The target was a bacterial TGS domain-containing protein.

Target sequence: MTGTGPRYSTGLGLGEGALPRFVRAAHHLLGLRTFFTTGEKESRAWTFRAGSSAPECAGRIHTDFQRGFIRAETIRWDVLLDEGSWVRARESGLVRSEGKDYRPEDGDVMEFLFNV

Starting antibody Fv, numbered sequentially along each chain: VH: EVQLVESGGGLVQPGGSLRLSCAASGFTFDDYVMHWVRQAPGKGLEWVASINPGNGDTSYADSVKGRFTISADTSKNTAYLQMNSLRAEDTAVYYCARQNYGSITRPYYWLDYWGQGTLVTVSS VL: DIQMTQSPSSLSASVGDRVTITCRASQSIYDWLAWYQQKPGKAPKLLIYSASTLQSGVPSRFSGSRSGTDFTLTISSLQPEDFATYYCQQRYSDPWTFGQGTKVEIK

All structures and binding outcomes described here came from prediction, and none from measurement.

## Round 1

Heavy-chain N100T, compared with the starting design, was predicted to reduce affinity for the target. The original asparagine, in CDR-H3, only grazed target Asn115, and the threonine variant could not be docked reliably. So marginal a contact did not explain the loss. The starting design remained the incumbent.

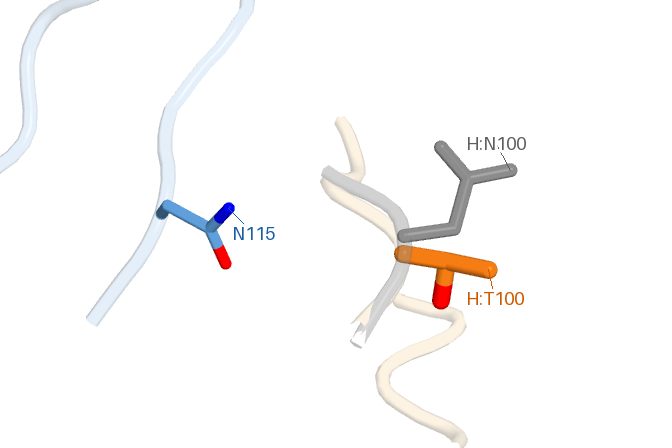
Heavy-chain N100T near target Asn115, with the old side chain in gray, the new one in orange and target residues in blue. Only one of the repeated predictions is pictured each time, with dashes for its possible hydrogen bonds; the text follows the consensus of the predictions, so the two can differ.

## Round 2

In silico, heavy-chain D31Y, N100G and Y109S together lowered affinity sharply. Heavy-chain Asp31, in CDR-H1, had formed a salt bridge with target Arg71, rested against Ile70 and hydrogen-bonded through its backbone to Asn115. In CDR-H3, Tyr109 had lain against target Phe114, while Asn100 had contributed little direct contact.

The variant's placement was uncertain. Losing both a charge pair and an aromatic contact could account for the result, but no single change could be blamed. The set was discarded.

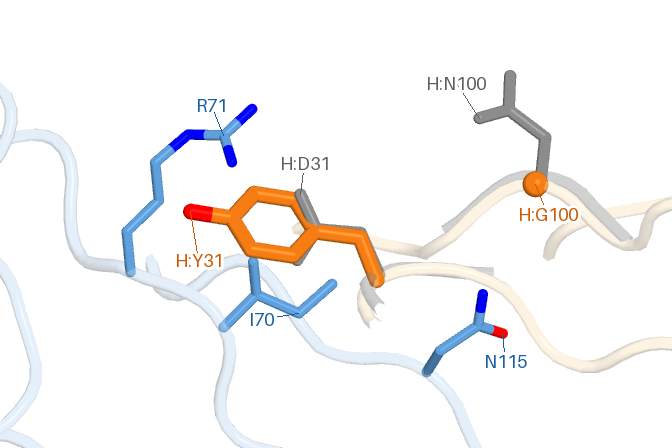
Heavy-chain D31Y and N100G, laid onto the earlier pose, beside target Ile70, Arg71 and Asn115.

## Round 3

With heavy-chain N55E, the binder appeared in the model to bind much less tightly. The CDR-H2 asparagine had hydrogen-bonded to the backbone of target Arg67, and no dependable binding mode emerged with glutamate. Although an acid might seem suited to a neighboring arginine, heavy-chain Asp57 already paired with that charge. Glutamate, which is longer and lacks an amide donor, probably could not reproduce the backbone bond. Asn55 was retained.

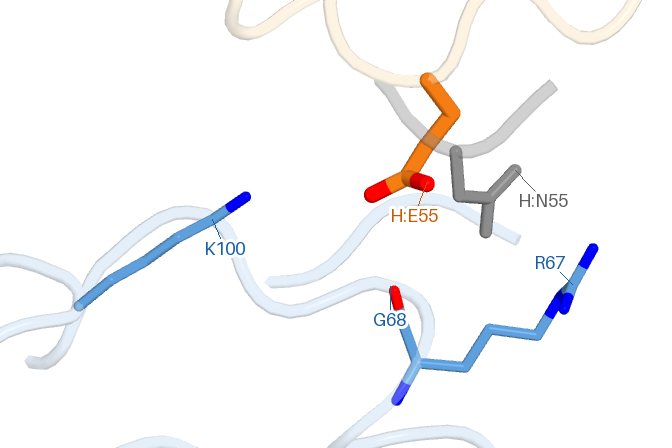
Heavy-chain N55E beside target Arg67, Gly68 and Lys100.

## Round 4

Heavy-chain Y101F was predicted to weaken binding relative to the incumbent. This CDR-H3 tyrosine had nestled against target Ile70, Leu113 and Asn115 and hydrogen-bonded to Arg71. Phenylalanine kept all three packing contacts but lost the hydrogen bond. Because the two residues differ only by a hydroxyl, the comparison suggested that this polar link added to what the ring provided. The tyrosine stayed.

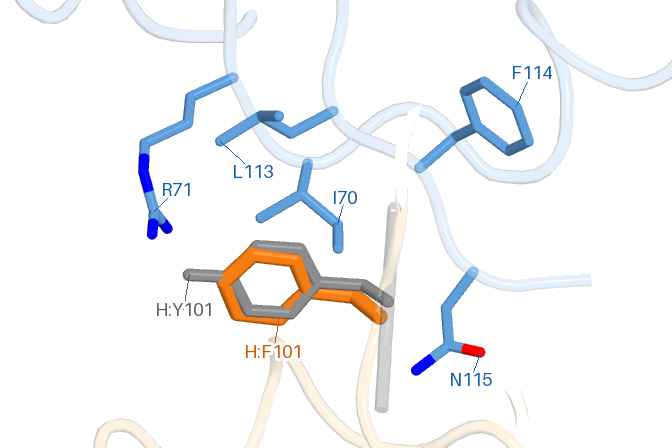
Heavy-chain Y101F among target Ile70, Arg71, Leu113, Phe114 and Asn115.

## Round 5

Heavy-chain V33P, N100R and G102N together caused a large fall in computed affinity. Heavy-chain Val33 in CDR-H1 had packed against target Asn115, which Asn100 only brushed, and Gly102 in CDR-H3 had made a backbone-to-backbone hydrogen bond with target Phe114.

The variant did not settle into a credible complex. Proline restricts the backbone, and replacing glycine can crowd a close main-chain approach, but neither effect could be separated from that of the added arginine. None of the changes was kept.

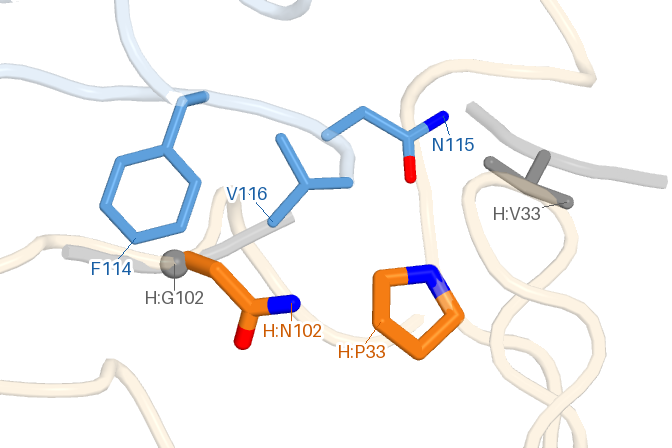
Heavy-chain G102N and V33P near target Phe114, Asn115 and Val116.

## Round 6

With heavy-chain N52S, the modelled binder appeared to hold the target less tightly. The CDR-H2 asparagine had hydrogen-bonded to the backbone of target Asn115, whereas the serine variant's position on the target was unresolved. Serine can also form hydrogen bonds, but its shorter side chain may not have reached this partner. The incumbent stood.

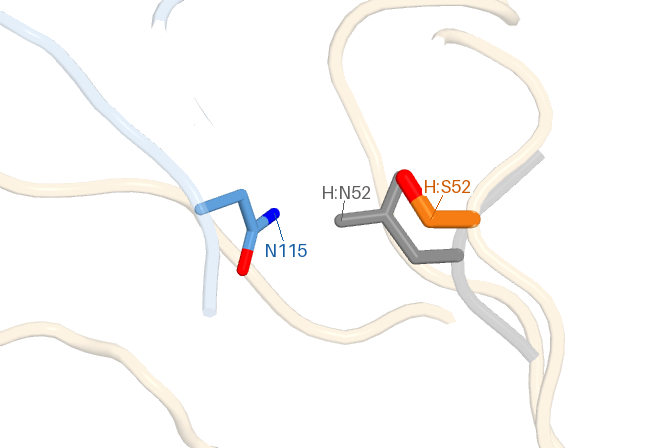
Heavy-chain N52S beside target Asn115.

## Round 7

Heavy-chain Q99Y, compared with the incumbent, was predicted to reduce affinity greatly. Gln99, at the base of CDR-H3, had hydrogen-bonded to target Asn115 through both its backbone and its side chain, and also to the backbone of Val116. No trustworthy pose was found with tyrosine. A flexible amide can donate and accept hydrogen bonds at once, and a bulky, rigid ring probably could not serve both of the target's last two residues. The change was rejected.

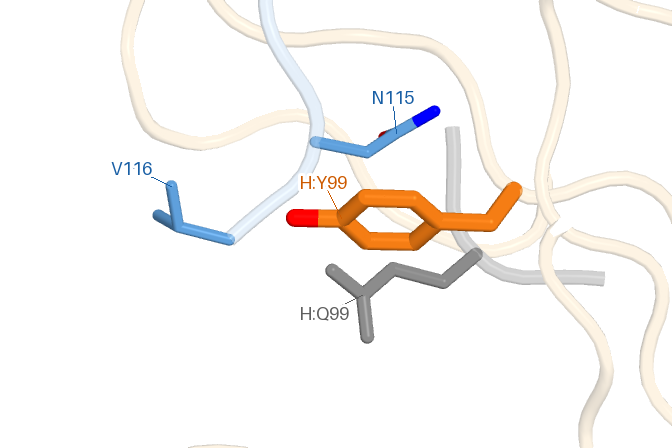
Heavy-chain Q99Y next to target Asn115 and Val116.

## Round 8

In silico, heavy-chain D31F, N55Y and G102Y together lowered affinity steeply. They placed aromatic rings at three sites of polar contact: Asp31 had paired with target Arg71, Asn55 had bonded to the backbone of Arg67, and Gly102 to the backbone of Phe114. The variant could not be positioned with confidence. Lost polar partners and added bulk were both plausible causes, with each change's share unknown. The incumbent was unchanged.

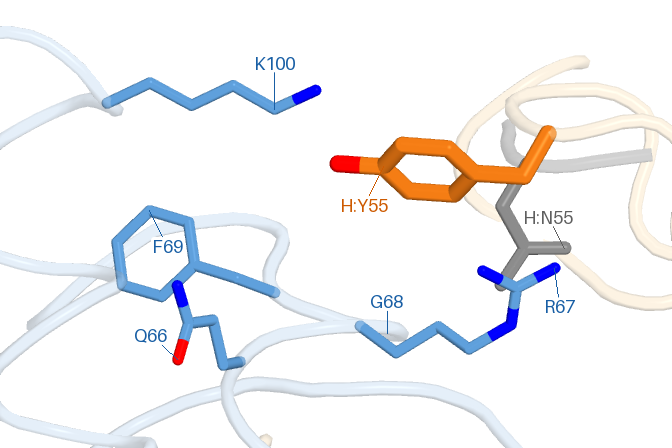
Heavy-chain N55Y, laid onto the earlier pose, near target Gln66, Arg67, Gly68, Phe69 and Lys100.

## Round 9

With light-chain R91G, predicted binding appeared weaker. This CDR-L3 arginine had sat close to the like charge of target Arg7, but had also hydrogen-bonded to the backbone of Val116. Glycine removed the charge, yet left the binding mode ill-defined. Any relief from repulsion may have been outweighed by the lost hydrogen bond or by a more flexible loop. Arg91 was kept.

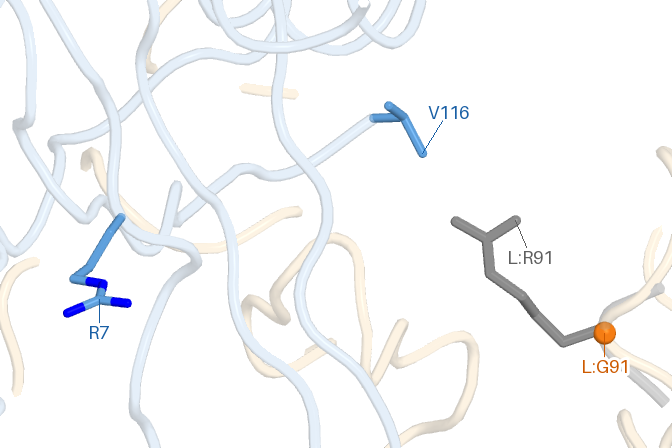
Light-chain R91G with target Arg7 and Val116.

## Round 10

Heavy-chain D31F, Q99H and S103F were together predicted to reduce affinity far below the incumbent's. Ser103 in CDR-H3 had touched and hydrogen-bonded to target Glu111, Asp31 had supplied the salt bridge to Arg71, and Gln99 had bonded to Asn115 and Val116.

No convincing complex was obtained. Phenylalanine can replace neither an acid nor a hydroxyl, and histidine presents its polar atoms differently from glutamine, so any of the three could have contributed. All were dropped.

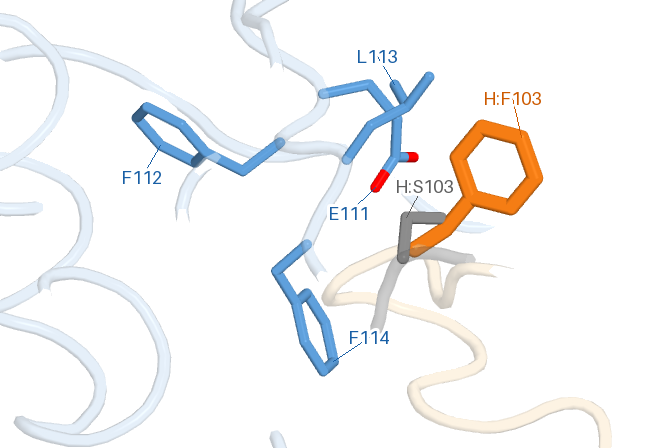
Heavy-chain S103F beside target Glu111, Phe112, Leu113 and Phe114.

## Round 11

Heavy-chain I104L, P107N and Y108G, all in CDR-H3, together raised affinity in silico. Ile104 had packed against target Phe65 alone, whereas leucine also reached Tyr8 and Ile61. Positions 107 and 108 made no persistent target contact before or after. Elsewhere, heavy-chain Arg106 gained packing against target Leu113, and light-chain Tyr30 against Gly5.

Leucine's branching may have suited this hydrophobic patch better, or removing a proline and adding a glycine may have let the loop settle differently. No variant separated these explanations. All three changes were carried forward in the new incumbent.

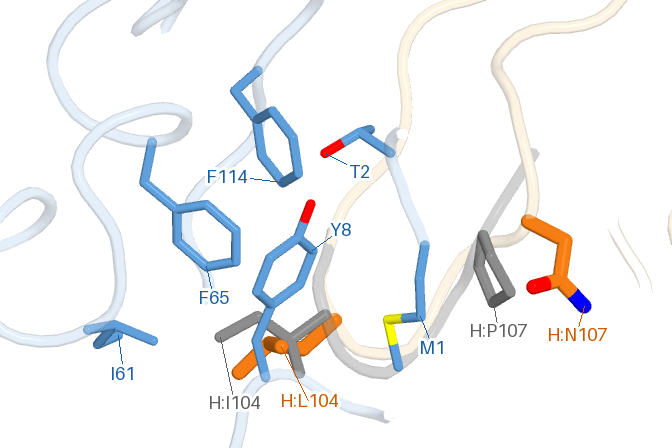
Heavy-chain I104L and P107N, shown with target Met1, Thr2, Tyr8, Ile61, Phe65 and Phe114.

## Round 12

With heavy-chain Y101G, the binder appeared in the prediction to bind far less tightly than the incumbent. Glycine removed both the ring that had lain against target Ile70, Leu113 and Asn115 and the hydroxyl bonded to Arg71, and the docking became unreliable. The loss was larger than that of Y101F in round 4, albeit on a different background, suggesting that ring and hydroxyl both mattered. Tyr101 was retained.

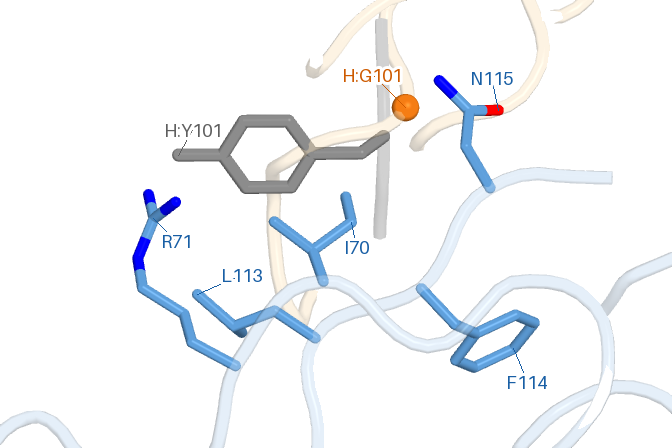
Heavy-chain Y101G, laid onto the earlier pose, with target Ile70, Arg71, Leu113, Phe114 and Asn115.

## Round 13

Heavy-chain Y109K was predicted to reduce affinity severely relative to the incumbent. The tyrosine had packed against target Phe114, and the lysine variant had no well-defined placement. A flexible, charged side chain was probably a poor substitute for a flat ring against this nonpolar surface. The change was not adopted.

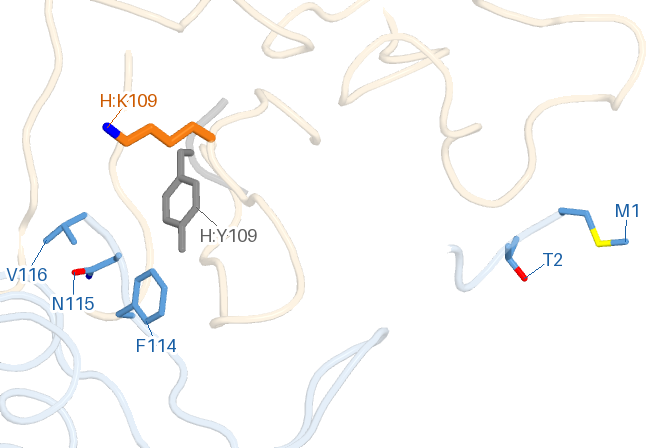
Heavy-chain Y109K near target Met1, Thr2, Phe114, Asn115 and Val116.

## Round 14

In silico, heavy-chain Y109F raised affinity for the target. Phenylalanine preserved the packing against target Phe114, while light-chain Tyr30 lost its contact with Gly5. No new contact accounted for the gain. Unlike that of heavy-chain Tyr101, the hydroxyl here had shown no hydrogen bond to the target, so removing it may have eased burial of the ring. Together with the lysine result, this pointed to a preference for a nonpolar aromatic. The variant became the incumbent.

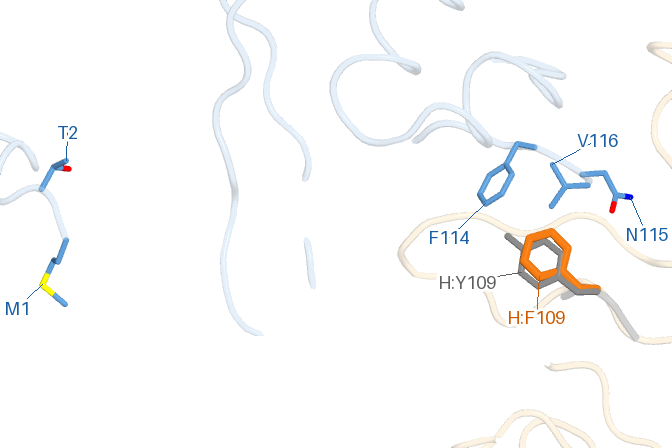
Heavy-chain Y109F near target Met1, Thr2, Phe114, Asn115 and Val116.

## Round 15

With heavy-chain N100T, the modelled binder appeared to bind more tightly than the incumbent. Asparagine had only skimmed target Asn115, whereas threonine hydrogen-bonded to it through its backbone. Heavy-chain Phe109 also gained packing against target Val116.

Because the new bond came from the main chain, threonine probably acted by adjusting the loop's shape. The same change had been unfavorable in round 1, so its value evidently depended on one or more of the four CDR-H3 changes adopted since. It was kept.

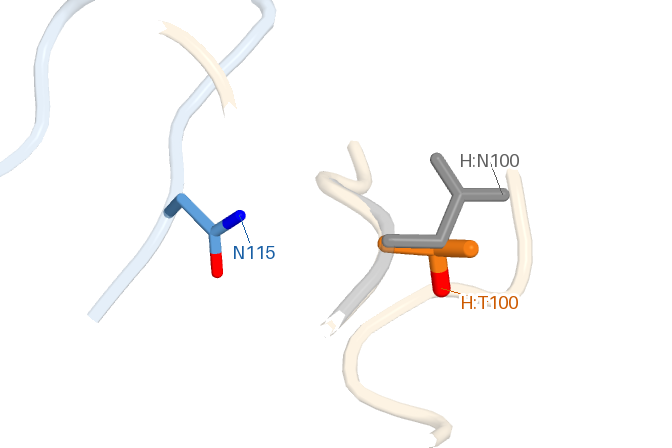
Heavy-chain N100T beside target Asn115, with the old binder laid onto the new pose.

## Final design

The round 15 variant was the best overall, with a confidently modelled interface and much stronger predicted binding than the starting design. It carried heavy-chain N100T, I104L, P107N, Y108G and Y109F.

Final sequence: VH: EVQLVESGGGLVQPGGSLRLSCAASGFTFDDYVMHWVRQAPGKGLEWVASINPGNGDTSYADSVKGRFTISADTSKNTAYLQMNSLRAEDTAVYYCARQTYGSLTRNGFWLDYWGQGTLVTVSS VL: DIQMTQSPSSLSASVGDRVTITCRASQSIYDWLAWYQQKPGKAPKLLIYSASTLQSGVPSRFSGSRSGTDFTLTISSLQPEDFATYYCQQRYSDPWTFGQGTKVEIK

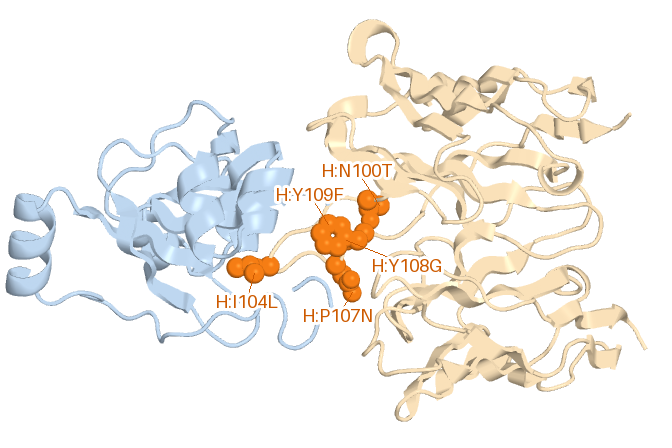
The whole final complex, with the target in pale blue, the binder in pale orange and side chains that differ from the start as orange spheres.

## What the predictions favored

The predictions favored a binder that gripped the target's C-terminal stretch, Glu111 to Val116, mainly with CDR-H3. Target Asn115 was the hub, hydrogen-bonded by heavy-chain Asn52 and Gln99 and by the backbones of Asp31 and Thr100, with Val33 packed against it. Amides were preferred to the alternatives tried at heavy-chain positions 52 and 99, and at position 55, which bonded to the backbone of target Arg67.

The two CDR-H3 aromatic sites had different needs. Position 101 favored tyrosine, with its ring against target Ile70 and Leu113 and its hydroxyl toward Arg71. Position 109 favored phenylalanine, which finally contacted target Phe114, Asn115 and Val116.

Other contacts were modelled but never tested singly. Heavy-chain Asp31 and Asp57 paired with target Arg71 and Arg67, Gly102 bonded to the Phe114 backbone, Ser103 and Thr105 bonded to Glu111, and Leu104 ended against Thr37 and Phe65. Heavy-chain Arg106 formed salt bridges with target Glu73 and Glu111 despite lying near Arg90. Light-chain Trp32 and Tyr92 touched target Thr4 and Arg7, respectively.

The predictions disfavored bulky rings in place of the polar contacts, loss of the hydroxyl or ring at heavy-chain 101, lysine at heavy-chain 109 and, on the starting background, glycine at light-chain 91. Gains came from reworking CDR-H3 while preserving its hydrogen bonds, and threonine at heavy-chain 100 was favored only once that loop had changed.